Biochemist: The target is a nucleotide-binding universal stress protein of the UspA family, from Mucilaginibacter, and the binder is a 94-residue minibinder.

Target sequence: MKTILIPVDFSDTNTNAIKYAADMGCDMPVKKIILLKSYYTSVYEQILPSPDFLLISADDIENERQKIEAQLKELMKKLKNRCHENIEIETVVSTEPIVRAIHNVVEDQHPDLMIVGGDMGHELSMIGEQIIEIAKSSPVKVLIIPPDCNYQKIEQALVPCDLEAVARLGVLKGLNTSHSWLNPKLMLLYVDPKKKHIGREAEFEASVKQLVNCYECKLHYSEDKNIVRGILNFATEQQVQMIIALPGKHSFFYNLTHSSITEALSLNARHPVLILK

Starting binder: SVLEEIKDIFYDDGLPKVFTIVKNVSLGFLESEEDMQEYLEALLEELRKFKASGEGDLKDPDKLEAVFEKVKEKFKGNKDIKEHTEIMIRTLFN

Folding the sequences together gives this model.
């Protein structure tokens, strides 16, 4: 049983992600899709240093809410026409900031997955501009849908990993335990630009065996000095339907000073990126 | 302002991404100006303490995490700010 949370900003990339979620619901037991619209003015942006600034009136707030309700109603009509009849669609309008609104919905309704649209720099959208913060702050796994990406049944998934990430492969067991659609063939891509895997292949294959009971797995290696390019090229060459990013602050997925590999994949992939927690 | 002082500290230490995350997560969670100011003042205080200690580099993720954990400890009694501190740590370090 799957409940999906989708933050909404009415952009084209957001609408594409919603269409993707609807089509995905045809292949899996999705019961509920929650469309969340956060309508909030930042407290720091509300500082009025000039007497010429007008405060937001009650009429302006109500007018904006009515516009949002009308947009959500139109979106629900399109989504209902695309979804299986058995899928419940709920709309939530929140006056809280987006991260807080997401966490409140997660506490109240326990979604299994959050889906957001990725922005490859073509569209100014509120969700697209904050996607990395939304994805990182999420307490649940996040699926990022690139622009113009149509749903395809997920038969092969790419899992980029390094030596540290092997210890975290156990998180993949949770994806398979609920008869979910996530039972793909796994392509484990060891990212090894320094060729440290040579002479250690048996060690890495032994580590992969812990997954054999859950998935069909194959181990591959990338020696590309540009780690992200190596991952994305491999994903395209193998025609995978999804890239799965493993969690962990002590892995190559994590970087505080530069764009992390997870961020770079989320912003640049032409494939859906599933960020595990 | 407090936010500009925090920005200067992170930029000087080569961590502009951390500042962006601090700004955006705080704007995405904290509703009241009072809570925002209180959180940012506590963060600035702990950053100043760390810089004065001479005990290392904020680029060390364990030391940076310790700064944010100290901020979290200050807000045990404020539900909203406490939750924000937990979200911030998750966003930065998980």
């Amino acid at each position: 049983m799957k409940t999906i949370l989708i933050p909404v900003d009415f952009s084209d990339t957001n609408t594409n992600a919603i269409k993707y979620a609807a089509d995905m619901g045809c292949d899996m037991p999705v019961k509920k899709i929650i469309l969340l619209k956060s309508y909030y003015t930042s407290v720091y942006e509300q500082i009025l240093p000039s007497p010429d600034f007008l405060l937001i009136s009650a009429d302006d707030i109500e007018n904006e809410r009515q516009k949002i309700e009308a947009q959500l109603k139109e979106l629900m009509k399109k989504l209902k026409n695309r979804c299986h009849e058995n899928i419940e669609i709920e709309t939530v309008v929140s006056t809280e900031p987006i991260v807080r609104a997401i966490h409140n919905v997660v506490e109240d309704q326990h979604p299994d997955l959050m889906i957001v649209g990725g922005d490859m720099g073509h569209e100014l959208s509120m969700i697209g501009e904050q996607i990395i913060e939304i994805a990182k702050s999420s307490p649940v796994k996040v699926l990022i849908i690139p622009p113009d990406c149509n749903y395809q049944k997920i038969e092969q998934a790419l899992v980029p990993c390094d030596l540290e990430a092997v210890a975290r492969l156990g998180v993949l067991k949770g994806l398979n335990t609920s008869h979910s659609w996530l039972n793909p063939k796994l392509m484990l891509l060891y990212v090894d630009p320094k060729k440290k895997h040579i002479g250690r292949e048996a060690e890495f294959e032994a580590s992969v065996k812990q997954l054999v009971n859950c998935y069909e797995c194959k181990l591959h290696y990338s020696e590309d000095k540009n780690i992200v390019r190596g991952i994305l090229n491999f994903a395209t060459e193998q025609q995978v339907q999804m890239i799965i990013a493993l969690p962990g602050k002590h892995s190559f997925f994590y970087n505080l000073t530069h764009s992390s590999i997870t961020e770079a994949l989320s912003l640049n992939a032409r494939h859906p990126v599933l960020i595990l927690k | 302002s407090v936010l500009e002082e925090i920005k200067d500290i992170f930029y000087d230490d080569g961590l502009p991404k951390v500042f962006t995350i601090v700004k955006n997560v705080s704007l995405g969670f904290l509703e009241s100006e009072e809570d925002m100011q209180e959180y940012l003042e506590a963060l600035l205080e702990e950053l100043r303490k760390f810089k004065a200690s001479g005990e290392g580099d904020l680029k060390d993720p364990d030391k940076l995490e310790a700064v944010f954990e100290k901020v979290k400890e200050k807000f045990k009694g404020n539900k909203d700010i406490k939750e924000h501190t937990e979200i911030m740590i998750r966003t930065l370090f998980n």

What is the site like?

Structural biologist: It spans helices and loops, mixing nonpolar and aromatic target residues such as Y44 and V99 with charged ones such as R100, E133 and K249. The binder meets it mainly through helices 2 and 5. All structures and binding effects here are computed, not measured.

Biochemist: What happens in the first round, with E31→R in the binder?

Structural biologist: It is predicted to strengthen binding, giving a new running best. In the loop after helix 2, E31 forms a salt bridge with target R100 but sits near the like-charged E96. Arginine reverses this, pairing with E96 while lying near R100. It still rests against target P97 and R100, though a backbone hydrogen bond to Y40 goes. Pairing with E96 seems the better trade, perhaps because binder D80 already pairs with R100.

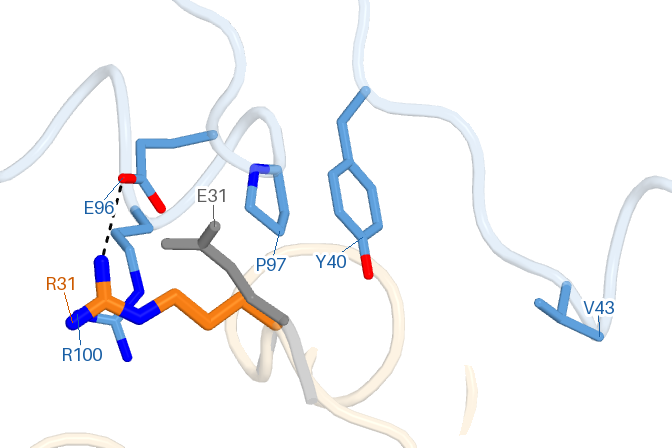
E31→R, with the old side chain gray, the new one orange, and target residues including E96, P97 and R100 blue. Each close-up shows one of several predicted models, with close polar atoms joined by dashes; the text counts only contacts that most of the models share.

Biochemist: What about E65→Y with I87→Q?

Structural biologist: The pair is predicted to weaken binding greatly and is dropped. In the running best, E65 on helix 4 forms a salt bridge with target K249, and I87 on helix 5 leans on target H103. The variant cannot be placed reliably, so the lost charge and the lost nonpolar contact are both only suspects.

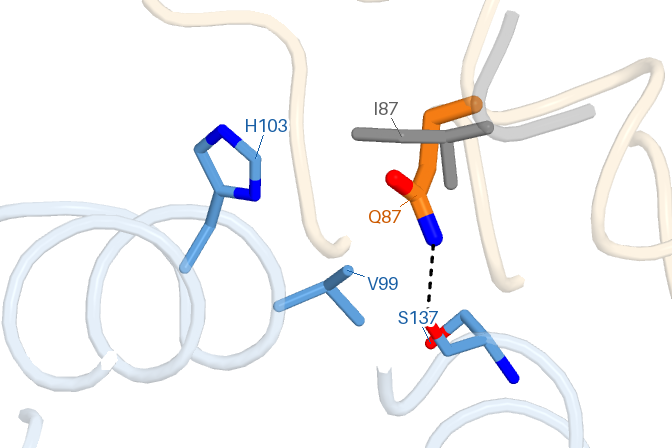
I87→Q beside target V99, H103 and S137.

Biochemist: And V25→F with F29→G, both in helix 2?

Structural biologist: They are predicted to destabilize the complex severely, so the running best stands. V25 lies against target E133, while F29 covers target V99 and R100. No dependable arrangement emerges for the variant. Glycine removes a ring and tends to loosen helices, and phenylalanine may crowd position 25.

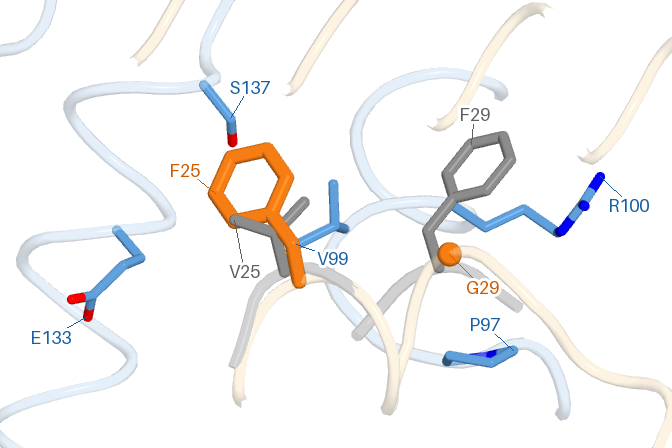
V25→F and F29→G, overlaid on the earlier design's pose, near target V99, R100 and E133.

Biochemist: How do K17→N and M36→F fare?

Structural biologist: Together they are predicted to stabilize the complex, and both are kept. On helix 2, K17 gives up a salt bridge to target E263 and a hydrogen bond to the H258 backbone, while asparagine simply rests against H258. On helix 3, F36 meets target Y44 as methionine does. Elsewhere, binder R31 and R90 lose contacts with target P97 and S137, respectively. Aromatic packing may outweigh these losses, but neither change is tested alone.

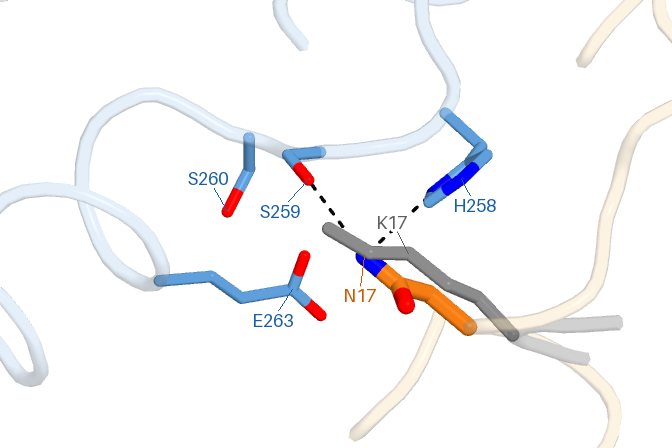
K17→N near target H258, S259, S260 and E263.

Biochemist: What comes of N17→Q with I87→F?

Structural biologist: This round is predicted to weaken binding sharply, and neither change stays. N17 touches target H258 and I87 touches target H103, but the variant's placement is too uncertain to assign new contacts. Both replacements are larger, so crowding is one possibility.

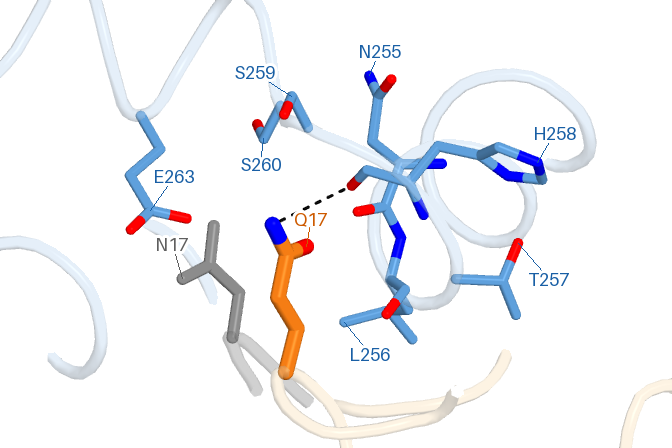
N17→Q beside the target stretch from N255 to S260, and E263.

Biochemist: And E65→Q alone?

Structural biologist: It is predicted to leave binding about the same, so E65 remains. The salt bridge to target K249 becomes a hydrogen bond, while binder R31 gains contact with target E96, and binder R90 with target S137 and P139. A neutral polar partner for K249 apparently suffices here.

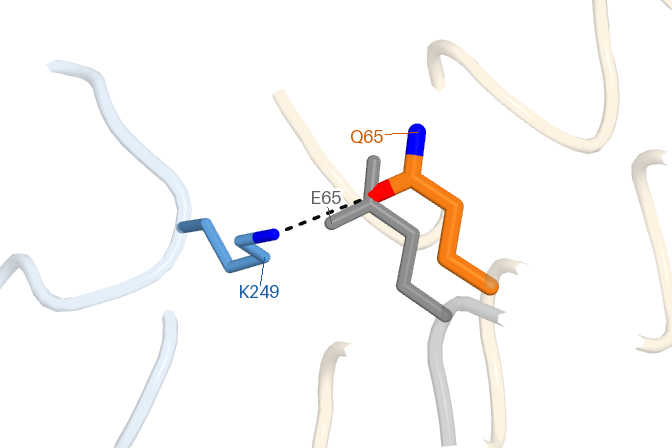
E65→Q next to target K249.

Biochemist: What does L27→Y do?

Structural biologist: It is predicted to destabilize the complex, and leucine stays. Either side chain reaches target Y44 from helix 2. With tyrosine, binder N17 loses touch with target H258, while binder R90 gains a hydrogen bond to the target S137 backbone. A compact aliphatic group may fit better, though the contacts do not clearly explain the result.

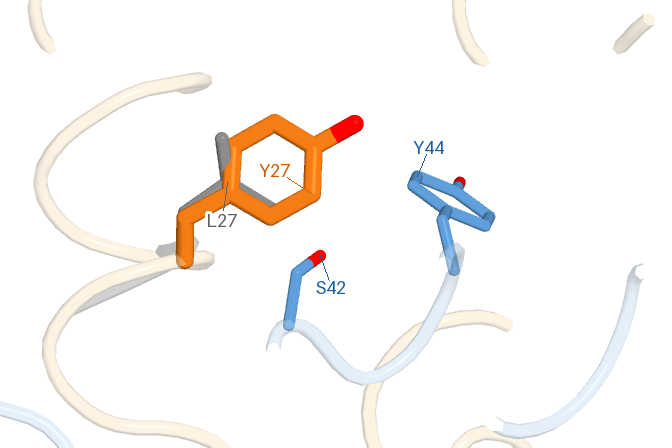
L27→Y beside target S42 and Y44.

Biochemist: How about F29→W with L30→F?

Structural biologist: These are predicted to strengthen binding and join the running best. W29 retains the packing against target V99 and R100 and the backbone hydrogen bond to R100, and also reaches H103. Loop residue 30 only grazes the target around Y40 and P97, before and after. The broader tryptophan ring is a plausible cause, but its effect is not isolated.

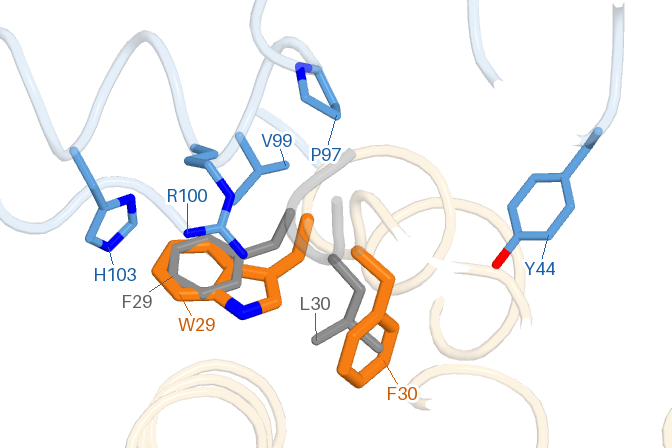
F29→W and L30→F among target Y44, P97, V99, R100 and H103.

Biochemist: What follows from N17→D and I87→L?

Structural biologist: They are predicted to weaken binding and are set aside. Residue 17 now merely brushes the region around target H258, whether amide or acid. I87 contacts target H103 and S137, whereas leucine retains only S137, although binder I21 gains target K136. Losing the H103 contact may matter, as may the added charge.

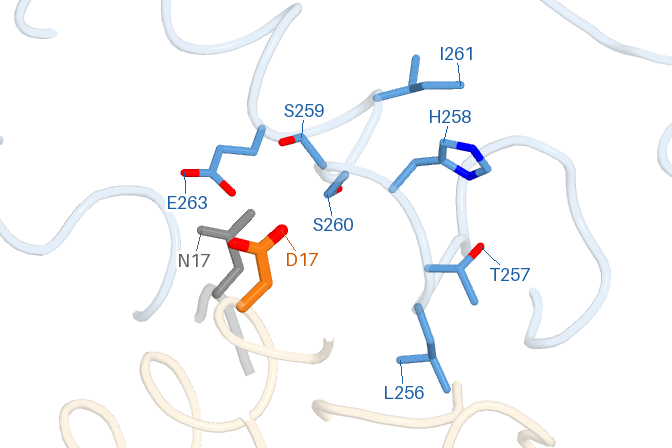
N17→D near target H258, S259, S260 and E263.

Biochemist: And R90→H with N94→Q?

Structural biologist: Predicted binding is essentially unchanged, so neither is adopted. On helix 5, arginine skims target H103 and S137 to P139, and histidine is just as peripheral, near K136, S138 and K277. The binder's terminal residue 94 bonds to target G248 backbone to backbone, which either amino acid can do.

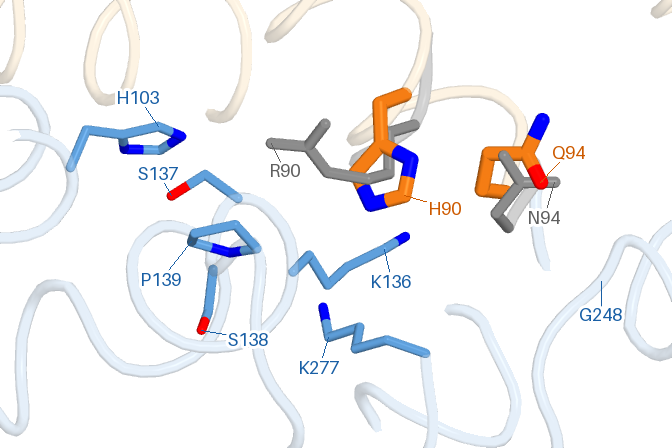
R90→H and N94→Q with target H103, K136 to P139, G248 and K277.

Biochemist: What about L27→P with D62→Q?

Structural biologist: That combination is predicted to destabilize the complex greatly and is discarded. L27 sits against target Y44, and D62 on helix 4 forms a salt bridge with target K249. The variant has no trustworthy bound structure. Proline lacks a backbone amide hydrogen and may distort helix 2, though the lost charge could contribute.

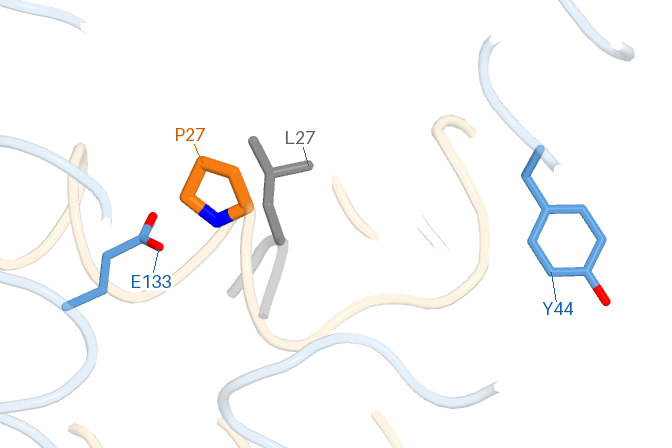
L27→P with target Y44 and E133.

Biochemist: How do D12→E and Q37→L turn out?

Structural biologist: They are predicted to stabilize the complex, and both carry forward. Residue 12 on helix 1 has no persistent target contact in either form. Nor does Q37 on helix 3, but leucine settles against target Q46 and I47. Binder L3 also gains target I47, binder L27 gains target L48, and binder F30 adds a backbone hydrogen bond to target Y44. This suggests a nonpolar cluster closing around the target loop, although the two changes are not separated.

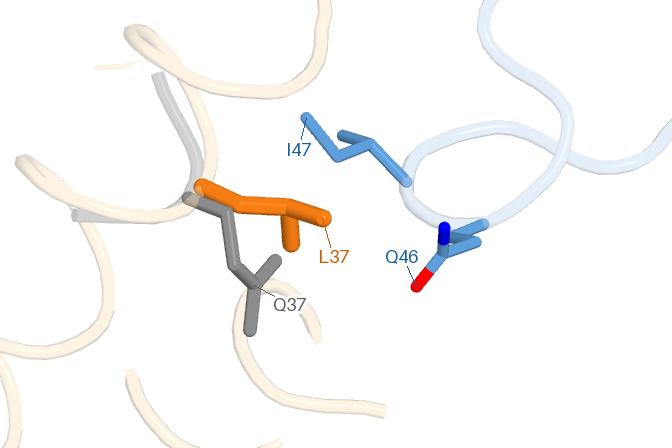
Q37→L beside target Q46 and I47.

Biochemist: What happens with T20→K and R90→G?

Structural biologist: The complex is predicted to be about as stable as before, so the running best holds. T20 on helix 2 hardly reaches target E133, whereas lysine forms salt bridges with E133 and E263. Glycine removes R90's faint contacts. Binder V25 gains target S137, and binder E33 loses a hydrogen bond to the target I47 backbone. Gains and losses may cancel, or the new bridges may barely repay the cost of shedding water.

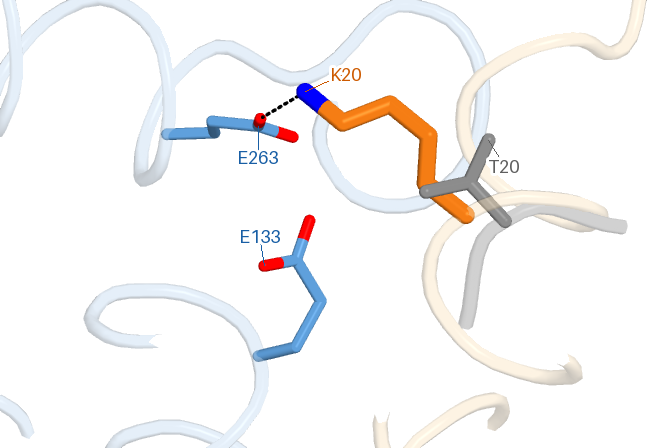
T20→K near target E133 and E263.

Biochemist: And F30→W with F93→Y?

Structural biologist: They are predicted to weaken binding by a wide margin, and both phenylalanines stay. F30 makes backbone hydrogen bonds to target Y40 and Y44, while W30 keeps only the latter. On helix 5, Y93 lies against target K249 and Y254 but loses F93's backbone bond with K249. Binder L27 also loses target L48. The lost backbone bonds may outweigh new contacts made by binder I87 and R90.

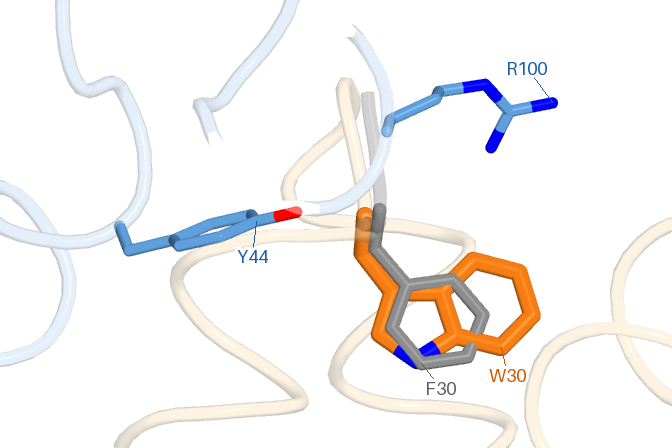
F30→W with target Y44 and R100.

Biochemist: What do G28→F and T91→D do?

Structural biologist: They are predicted to destabilize the complex drastically and are not kept. G28 on helix 2 bonds backbone to backbone with target V99 and R100, a close approach that probably leaves no room for a ring. T91 on helix 5 nestles against target K136 and S137, where burying a charge could be costly. Both ideas are tentative, since the variant has no reliable placement.

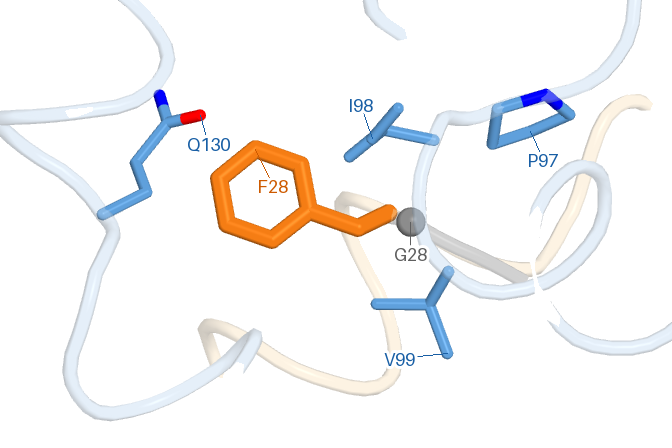
G28→F among target P97, I98, V99 and Q130.

Biochemist: How about N24→Q with R31→P?

Structural biologist: This round is predicted to weaken binding greatly, leaving the running best unchanged. On helix 2, Q24 still touches target E133 but lacks N24's hydrogen bond to it. P31 contacts target P97 and R100 and gains a backbone hydrogen bond to Y40, but forfeits the salt bridge with E96. Either lost polar interaction could be responsible.

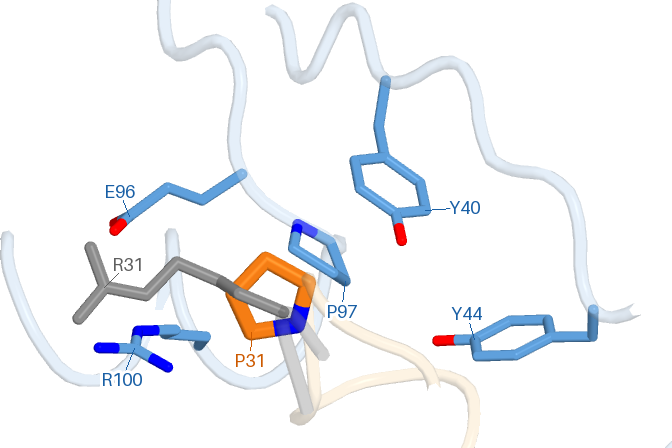
R31→P near target Y40, E96, P97 and R100.

Biochemist: Which design is best overall?

Structural biologist: The one carrying D12→E, K17→N, F29→W, L30→F, E31→R, M36→F and Q37→L. Together these are predicted to strengthen binding greatly over the start, with a confidently modelled interface.

Final binder: SVLEEIKDIFYEDGLPNVFTIVKNVSLGWFRSEEDFLEYLEALLEELRKFKASGEGDLKDPDKLEAVFEKVKEKFKGNKDIKEHTEIMIRTLFN

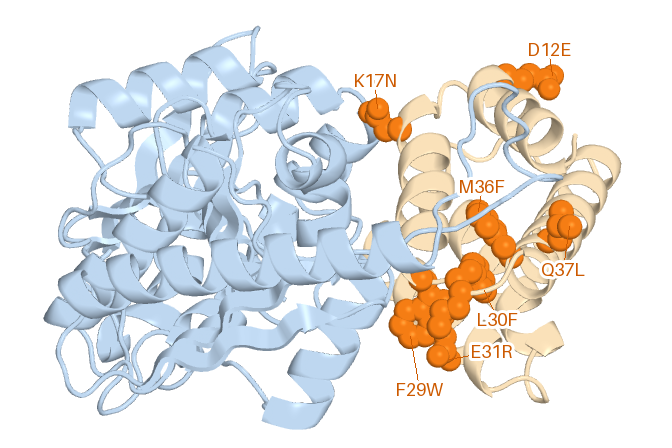
The final complex, with the target pale blue, the binder pale orange and side chains that differ from the start as orange spheres.

Biochemist: So what does this target want from a binder?

Structural biologist: The predictions favor a close backbone fit against target V99 and R100, with glycine at binder position 28, a broad aromatic at 29 reaching target H103, and arginine at 31 to pair with target E96. They also favor nonpolar cover for the target loop from Y44 to L48, supplied by binder L3, L27, F36, L37 and L40, with binder E33 hydrogen bonding to that loop's backbone.

Around this center, the favored design keeps N24 bonded to target E133, I87 against target H103, T91 against target K136 and S137, and a small amide at 17 near target H258. Phenylalanines at 30 and 93 preserve backbone bonds. Binder position 65 accepts an acid or an amide facing target K249, and 90 and 94 appear tolerant.

The predictions argue against tyrosine at 27 and, from paired changes only, against proline at 27 or 31, bulk at 25 or 28, glycine at 29, larger residues at 24, 30 or 93, and replacing I87. Extra salt bridges do not guarantee a predicted gain.